# Fitting a minibinder to a yippee-like protein

Let's begin with the surface the binder covers. Our target is Protein yippee-like from Stachybotrys, and the sequence may be just one domain of it. The site brings together helices from both ends of the chain, short stretches of strand and a few loops, mixing hydrophobic side chains with polar and charged ones.

Here is the target: MDPISAIASQVWACKTCDNPLLRDMDRIAYQNFRAVHGKGFLFHNAFNVDFGKTYERQMTTGWHSIRDVYCNRCNAYVGWQYEKAEHETQSYKVGKFLMEAELLRQASGAIEKLQARL

And here is the starting binder, 94 residues long: NEMEEALNELKFALEKAKGKPEIEKILKRAIEKLEKAIKEGKEVSLSELFEGLSEEEKKKLKEKMDEVIKEEKLSKEQEIMIIMFIMALMPNGQ

The two are predicted to dock like this:
Amino acid sequence: MDPISAIASQVWACKTCDNPLLRDMDRIAYQNFRAVHGKGFLFHNAFNVDFGKTYERQMTTGWHSIRDVYCNRCNAYVGWQYEKAEHETQSYKVGKFLMEAELLRQASGAIEKLQARL
Amino acid sequence: NEMEEALNELKFALEKAKGKPEIEKILKRAIEKLEKAIKEGKEVSLSELFEGLSEEEKKKLKEKMDEVIKEEKLSKEQEIMIIMFIMALMPNGQ
């Protein structure tokens, strides 16, 4: 296996345009998150994103303030960032990114495709 | 923070590009863009750091980044950041 392809599996990219957005090392391993399009992954940090306006949402875990997160290259919606949580049990999410698993892909495939064209 | 991590890795790559003035110029420009964004509290994407490069310049920089991964002892964090740069240099569907 090409060493770069092995390392690229640790990068999550925008499924639409392959913009690199997330490092797997930043993922917080929680199994209970739901997002708009199914499973959500929680991350400490994100790269190459733009933000929507902050809004309030009632969730099963209480009220939260969130802002939508977009790929800054193609403007596709990719998840949201928590800004405030009503309950202390949810405060660990503040500042974190809930990213839509169905809207991401691992970068190894994108790098292999581009390397094959060379 | 993510932008400072990216800045550190660009500076490391610049150090490893010593003796290759074309690559040094490209990296210095990217570093200046990132330092300015950090100082102004603005965000800059990884692809914006490399705007305006020709396809040949992108290929040379990508080859240098590949070389750094293969030849240098890097932490996993450093390797991942360099892959982020490589992907920012690759063609996309836009």

Every complex we discuss is a computer model, and every binding outcome is a prediction drawn from those models, with nothing measured. Each candidate carries changes to the parent, meaning the best binder so far. Our first parent has no reliably modelled position on the target.

## Helix 5 and the binder's tail

We start with Ile69→Trp in helix 4, plus Ile83→Tyr and Met84→Trp in helix 5. From what the model says, these changes likely diminish binding. All three add aromatic bulk, but neither parent nor candidate docks convincingly, so we cannot point to a clash. We keep the parent.

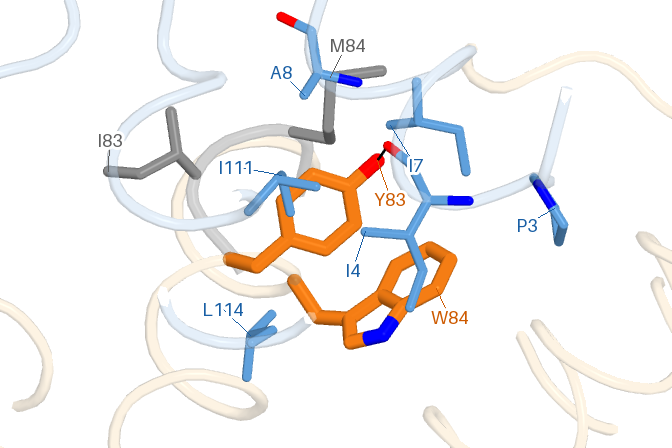
Ile83→Tyr and Met84→Trp near target Ile4, Ile7 and Ile111, with the parent laid onto the candidate's pose, old side chains in gray, new ones in orange and target residues in blue. The close-ups each come from a single predicted structure, whose polar contacts are dashed; a bond that most other predictions lack is treated as absent in the text.

Next come Ser45→Thr in a loop and Glu77→Arg in helix 5. With these present, the binder's hold is predicted to loosen. One adds a methyl group and the other reverses a charge, but the docking is too uncertain to say which matters.

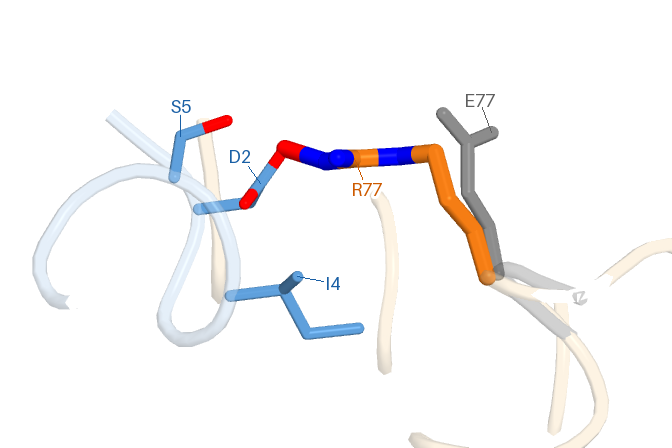
Glu77→Arg near target Asp2, Ile4 and Ser5, with the parent laid onto the candidate's pose.

When Glu5→Lys in helix 1 and Gln94→Leu at the tail's tip are introduced, predicted binding is weakened. This charge reversal and greasier tip leave the binder without a settled position, and both are dropped.

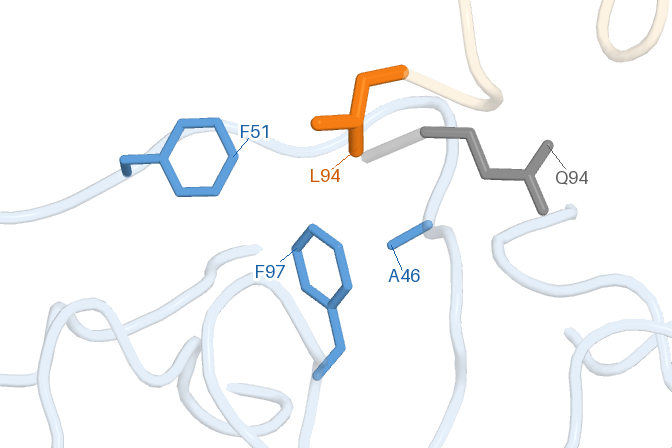
Gln94→Leu near target Ala46, Phe51 and Phe97, with the parent overlaid.

Now take Glu5→Leu, Ser47→Asp in helix 3, and Gln94→Tyr. As a binder, this candidate is presumably inferior to the parent. Helix 1 loses a negative charge and helix 3 gains one, but we have no dependable contacts to interpret.

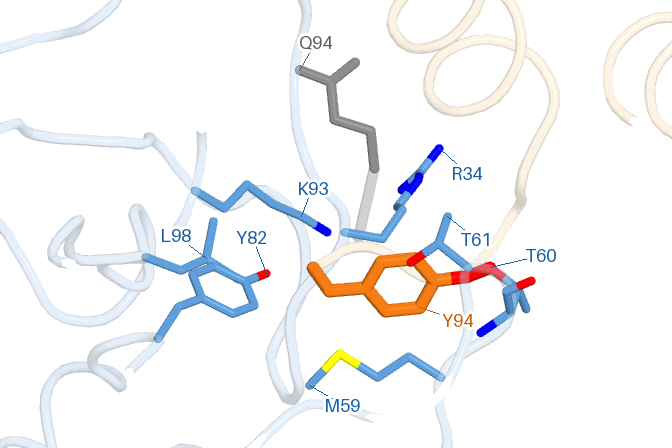
Gln94→Tyr near target Arg34, Met59 and Tyr82, with the parent overlaid.

The candidate with Lys60→Glu in helix 4, Leu74→Ile in the following loop and Gln94→Pro looks, in the model, like a worse binder. Proline restricts the tail's backbone, yet the placement remains unresolved, and so does the cause.

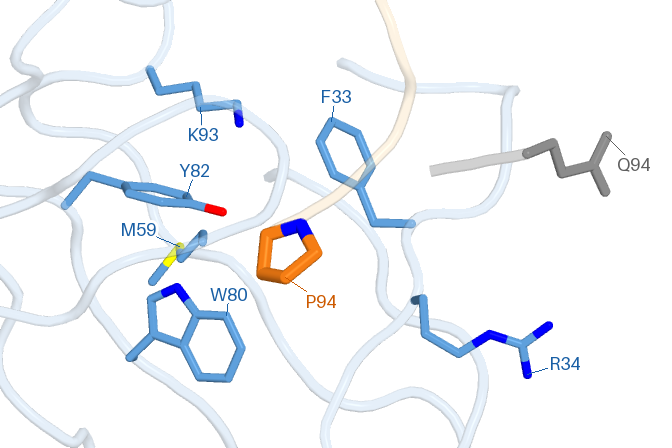
Gln94→Pro near target Phe33, Trp80 and Tyr82, with the parent overlaid.

## Helices 1, 4 and 5 and the loop beyond

According to the model, Glu2→Ile in helix 1 with Ile80→Ala in helix 5 likely diminishes binding. The pair adds hydrophobic surface to one helix and removes it from another, without producing a trustworthy complex.

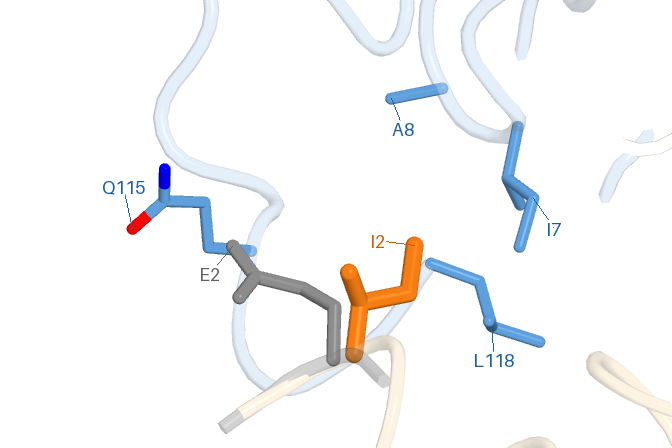
Glu2→Ile near target Ile7, Ala8 and Leu118, with the parent overlaid.

Provided Glu5→Gln and Ile69→Tyr are present, we expect the hold to loosen. An acid becomes an amide and a branched side chain becomes a ring, but the model still cannot place the binder with confidence.

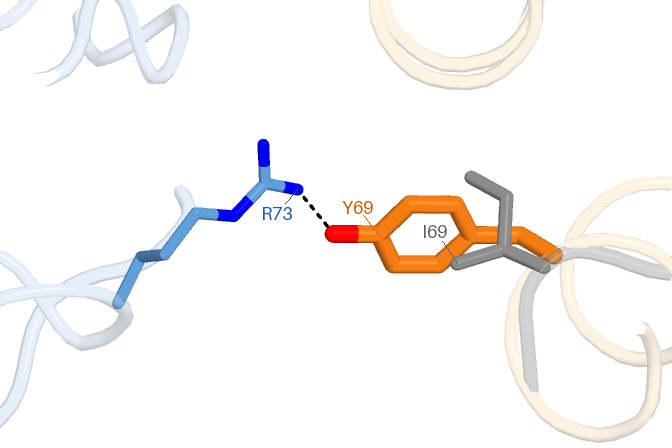
Ile69→Tyr near target Arg73, with the parent overlaid.

When Glu77→Met, Glu79→Trp and Gln94→Met go in, computed binding is weakened. Hydrophobic side chains replace two acids on helix 5 and the amide at the tip, yet no clear docking emerges. The starting design remains the parent.

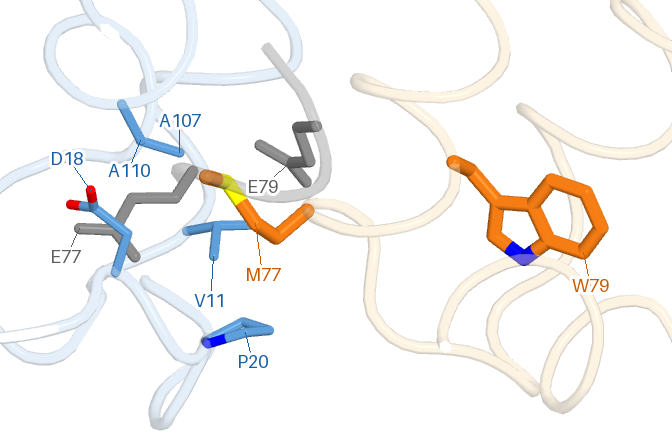
Glu79→Trp and Glu77→Met near target Val11, Pro20 and Ala107, with the parent overlaid.

Consider Asp66→Glu in helix 4 with Pro91→Tyr in the tail. These presumably make the binder superior to the parent. Where we had no reliable contacts, Glu66 now rests against target Ile4, and Tyr91 against target Asp18 and Arg73. Glutamate reaches further than aspartate, while tyrosine frees the backbone and offers a broad face to long side chains such as arginine. Either could help seat the binder, and both go forward.

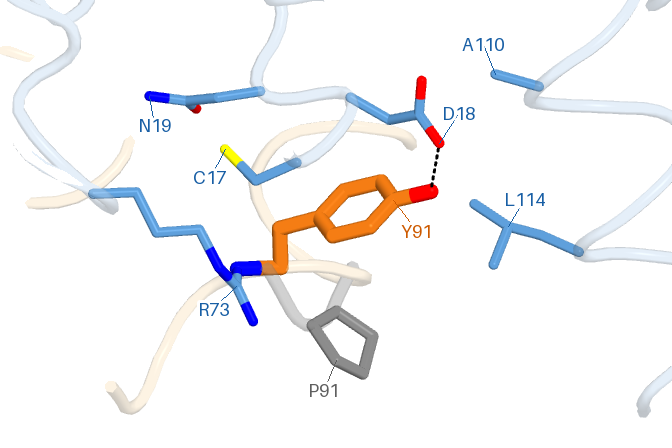
Pro91→Tyr near target Asp18, Arg73 and Leu114, with the parent overlaid.

The candidate with Ala13→Leu in helix 1 and Glu79→Asn in helix 5 looks like a better binder in the prediction. Position 13 makes no lasting target contact either way, and position 79 lies against target Ile7 both before and after. Removing a charge beside that isoleucine might help, as might better packing within the binder, but the contacts don't decide it. This becomes the parent.

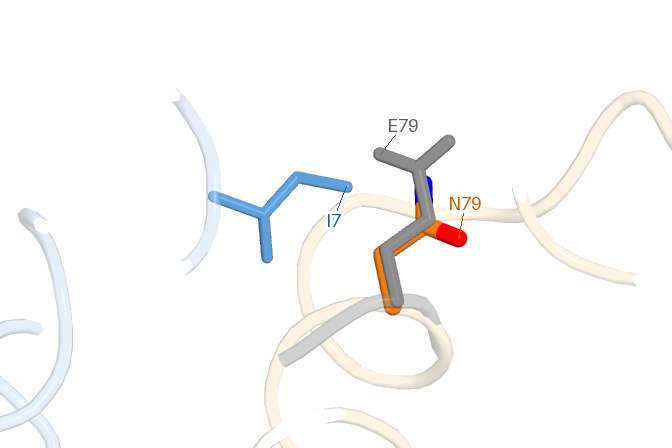
Glu79→Asn beside target Ile7.

From what the model says, Met81→Asn, Ile83→Trp and Tyr91→Asp together likely diminish binding severely. In the parent, Met81 lies on target Arg23 and Phe47, Ile83 nestles against target Ile7, Ala8 and Val11, and the backbone of Tyr91 hydrogen-bonds to target Arg73. The candidate loses any reliable docking. Asparagine gives up hydrophobic surface, tryptophan may be too large, and aspartate removes a ring, so there are several suspects. All three changes are discarded.

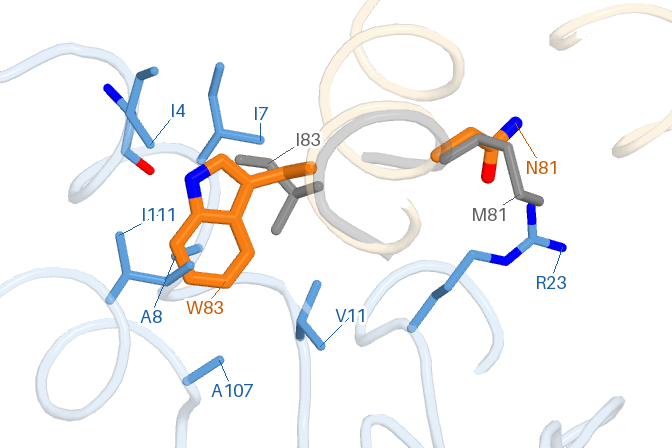
Ile83→Trp and Met81→Asn near target Ile7, Val11 and Arg23, with the candidate laid onto the parent's pose.

With Tyr91→Glu and Gln94→Asn in the tail, the hold is expected to loosen. You might think glutamate would pair with target Arg73, but it only grazes it, and position 91 loses its backbone hydrogen bond. Position 94 loses its faint touch on the same arginine. Binder Ser45 gains a hydrogen bond to target Asn72 and the backbone of binder Met90 gains one to Arg73, while binder Met3 comes off target Phe47. The new bonds apparently don't cover the losses, so the parent stays.

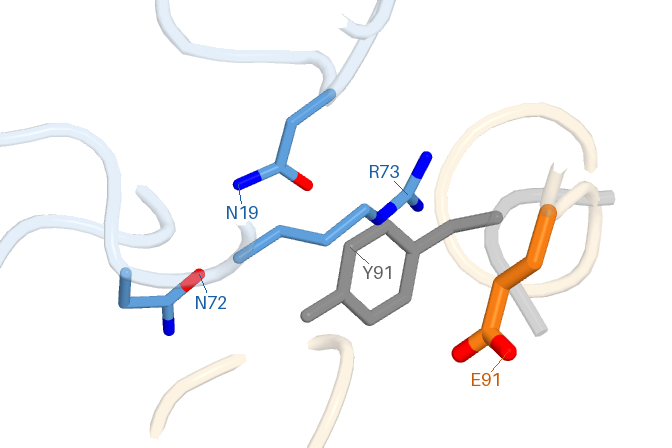
Tyr91→Glu near target Asn19, Asn72 and Arg73.

## The target's Phe47 loop and Ile4 helix

When Glu2→Asn, Lys36→Arg in helix 2 and Val44→Pro in a loop are introduced, predicted binding is improved. Like the glutamate before it, Asn2 sits against target Asn45 and Phe47, but it adds a hydrogen bond to the backbone of target Ala46. A short amide suits an exposed loop backbone because it can both donate and accept. Binder Ile83 also picks up target Ile4. Positions 36 and 44 have no steady contact with the target, though they could act indirectly, and we carry all three forward.

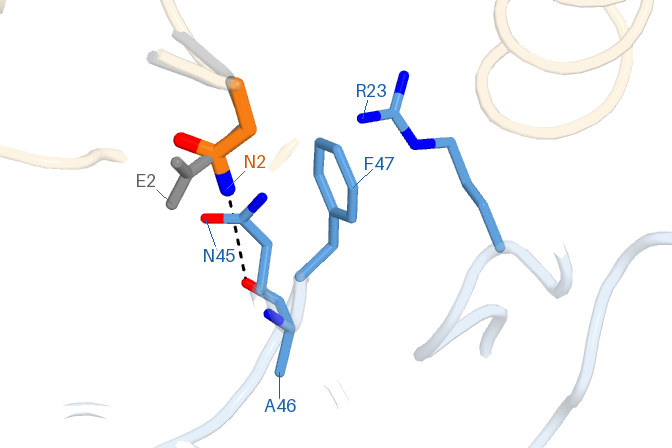
Glu2→Asn beside target Asn45, Ala46 and Phe47.

Next, Ile69→Met with Met81→Tyr presumably makes the binder far inferior to the parent. Ile69 sits firmly on target Ile4, whereas methionine only brushes Ile4 and Ile7. Tyr81 still meets target Phe47, as Met81 does. Elsewhere, binder Asn2 loses its bond to target Ala46, binder Ile83 leaves Ile4, and binder Tyr91 leaves target Leu114. Such scattered losses suggest that the new shapes disturb the overall seating. We keep neither change.

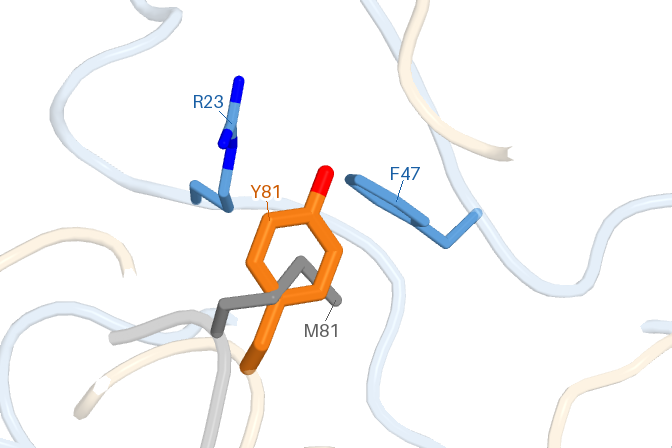
Met81→Tyr beside target Arg23 and Phe47.

The candidate with Ala37→Tyr in helix 2 and Asn79→Gln is modelled as neither better nor worse than the parent. Position 37 has no stable target contact, and glutamine meets target Ile7 just as asparagine does, although binder Ile83 slips off target Val11. Position 79 seems to accept either amide. With no gain, the parent stands.

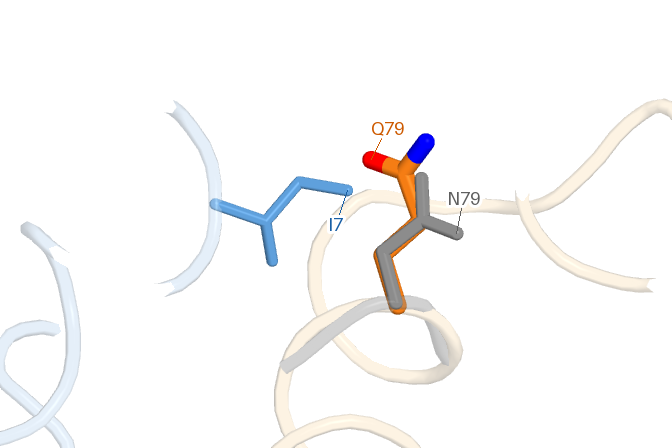
Asn79→Gln beside target Ile7.

By the model's account, Ile69→Glu with Tyr91→Trp likely diminishes binding a great deal. Glu69 trades close packing on target Ile4 for glancing contact with Pro3, Ile4 and Ile7, a hydrophobic stretch with little to offer a charge. Trp91 touches target Arg73 and Leu114, but lacks tyrosine's contact with target Asp18 and its backbone bond to Arg73. The whole binder shifts, and its Leu46 stops packing against target Asn48. Either change could be responsible, and both are dropped.

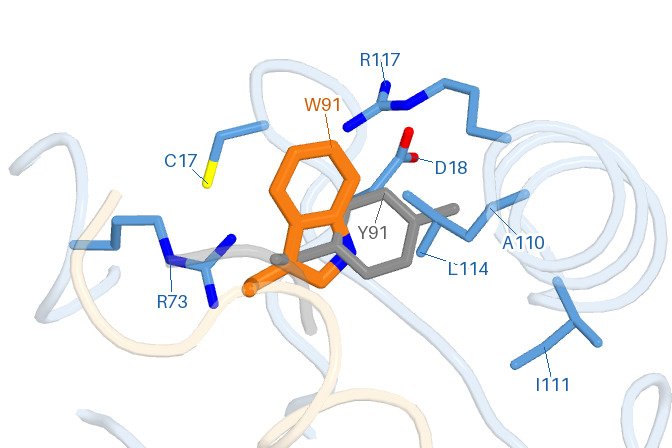
Tyr91→Trp near target Asp18, Arg73 and Leu114.

## Around target Arg23, Asn48 and Leu118

Provided Lys62→Met in helix 4 and Ile80→Tyr are present, the predicted hold loosens sharply. Lys62 lies along target Leu114 and Leu118, probably using its hydrocarbon stem, and methionine loses both. Ile80 rests on target Gln10 and Arg23; tyrosine keeps these, reaches Ile7, Val11 and Met25, and hydrogen-bonds to Gln10. Meanwhile binder Ile83 loses target Val11, perhaps crowded by the ring. A residue can touch more of the target in a design that fares worse, and we stay with the parent.

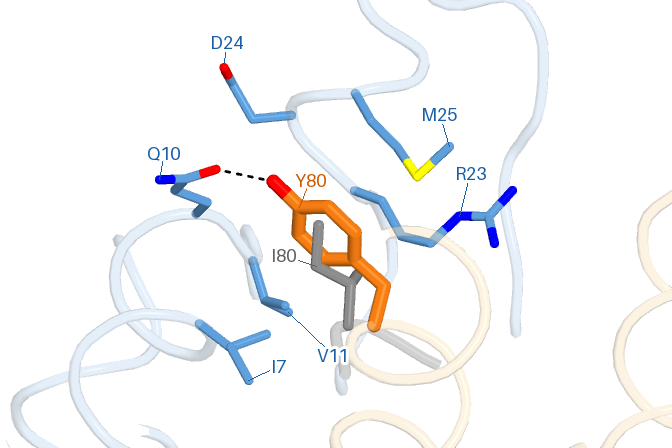
Ile80→Tyr among target Ile7, Gln10, Val11, Arg23 and Met25.

When Glu5→Asn and Leu46→Val in helix 3 are introduced, computed binding is weakened. Glu5 forms a salt bridge with target Arg23, which the shorter, neutral asparagine hardly reaches. Val46 keeps leucine's packing and backbone hydrogen bond with target Asn48 but no longer reaches target Phe47. Binder Met3 also leaves Phe47, binder Ile83 leaves target Ile4, and binder Asn2 swaps packing on target Asn45 for a hydrogen bond. The lost charge pair and the barer phenylalanine are both plausible causes. The parent is retained.

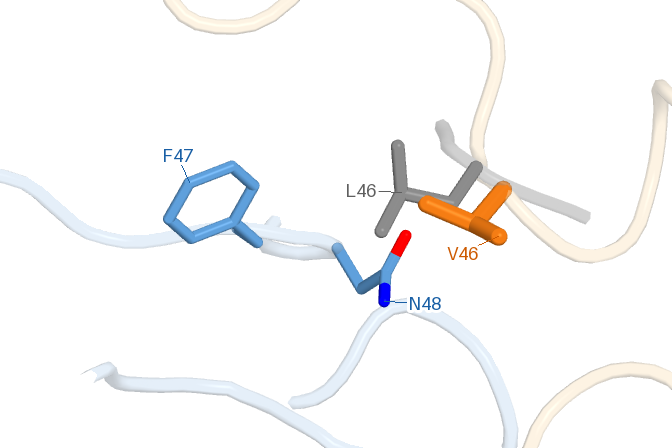
Leu46→Val beside target Phe47 and Asn48.

Now take Ser45→Ala with Glu66→Ala. This pair presumably makes the binder superior to the parent. Binder position 45 only skims target Asn48 and Asn72 either way, and position 66 goes from packing on target Ile4 to lightly touching Ile4 and Leu118. Packing is also lost between binder Leu46 and target Asn48, binder Ile83 and target Ile4, and binder Tyr91 and target Leu114. So the contacts don't explain the gain. Alanine may steady helix 4 or remove a charge from hydrophobic surroundings. Both changes are kept.

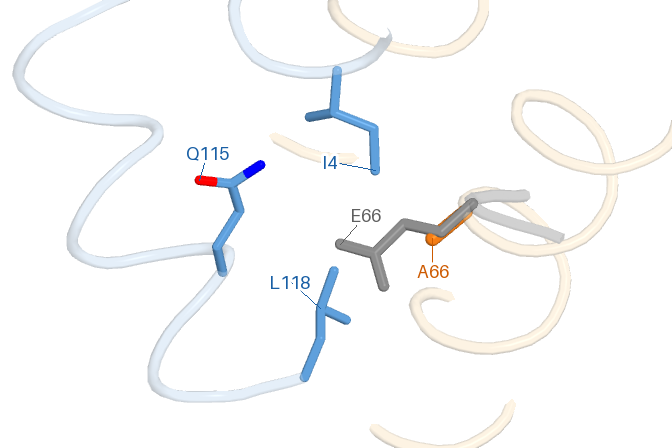
Glu66→Ala near target Ile4, Gln115 and Leu118.

## What this surface asks of a binder

That last candidate is the best overall, with a confidently modelled interface and predicted binding far better than the start's. It carries Glu2→Asn, Ala13→Leu, Lys36→Arg, Val44→Pro, Ser45→Ala, Asp66→Ala, Glu79→Asn and Pro91→Tyr.

Its sequence is: NNMEEALNELKFLLEKAKGKPEIEKILKRAIEKLERAIKEGKEPALSELFEGLSEEEKKKLKEKMAEVIKEEKLSKEQNIMIIMFIMALMYNGQ

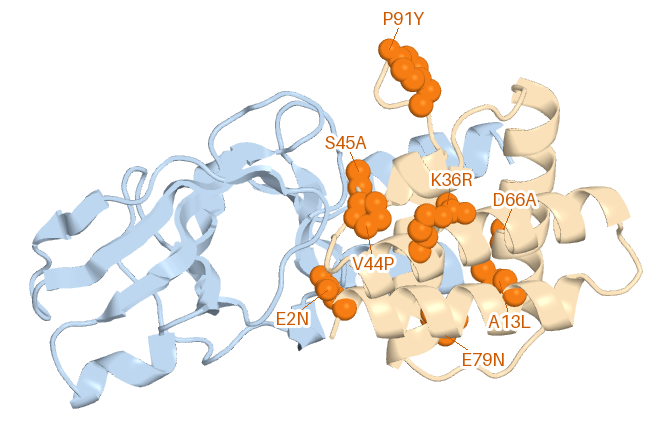
The whole final complex, with the target in pale blue, the binder in pale orange and side chains that differ from the start as orange spheres.

The predictions favor a core of aliphatic side chains along binder helix 5. Ile80 meets target Gln10, Arg23 and Met25, and Ile83 meets Ile7, Ala8 and Ile111. Met84 covers target Val11, Pro20, Arg23 and Phe47, while Met87 covers Pro20, Ala107 and Ile111. Binder Ile86 and Met90 rest on target Leu114, and binder Ile69 and Lys70 on target Ile4.

Target Phe47 is best surrounded by hydrophobic side chains, here binder Met3, Leu46 and Met81. Around that, the models favor well-placed polar groups: an acid at binder position 5 for target Arg23, asparagine at 2 for the backbone of target Ala46, and the backbone of Leu46 for target Asn48. A neutral amide suits binder position 79, and alanine is enough at 66. Tyrosine is the preferred residue at 91, although it is not among the final design's main contacts.

Since changes always came in groups, the warnings are inferences. The predictions argue against aromatic rings at binder positions 80, 81, 83 and 84, against replacing Ile69 or shortening Leu46, against acids or tryptophan at 91, and against giving up the negative charge at 5.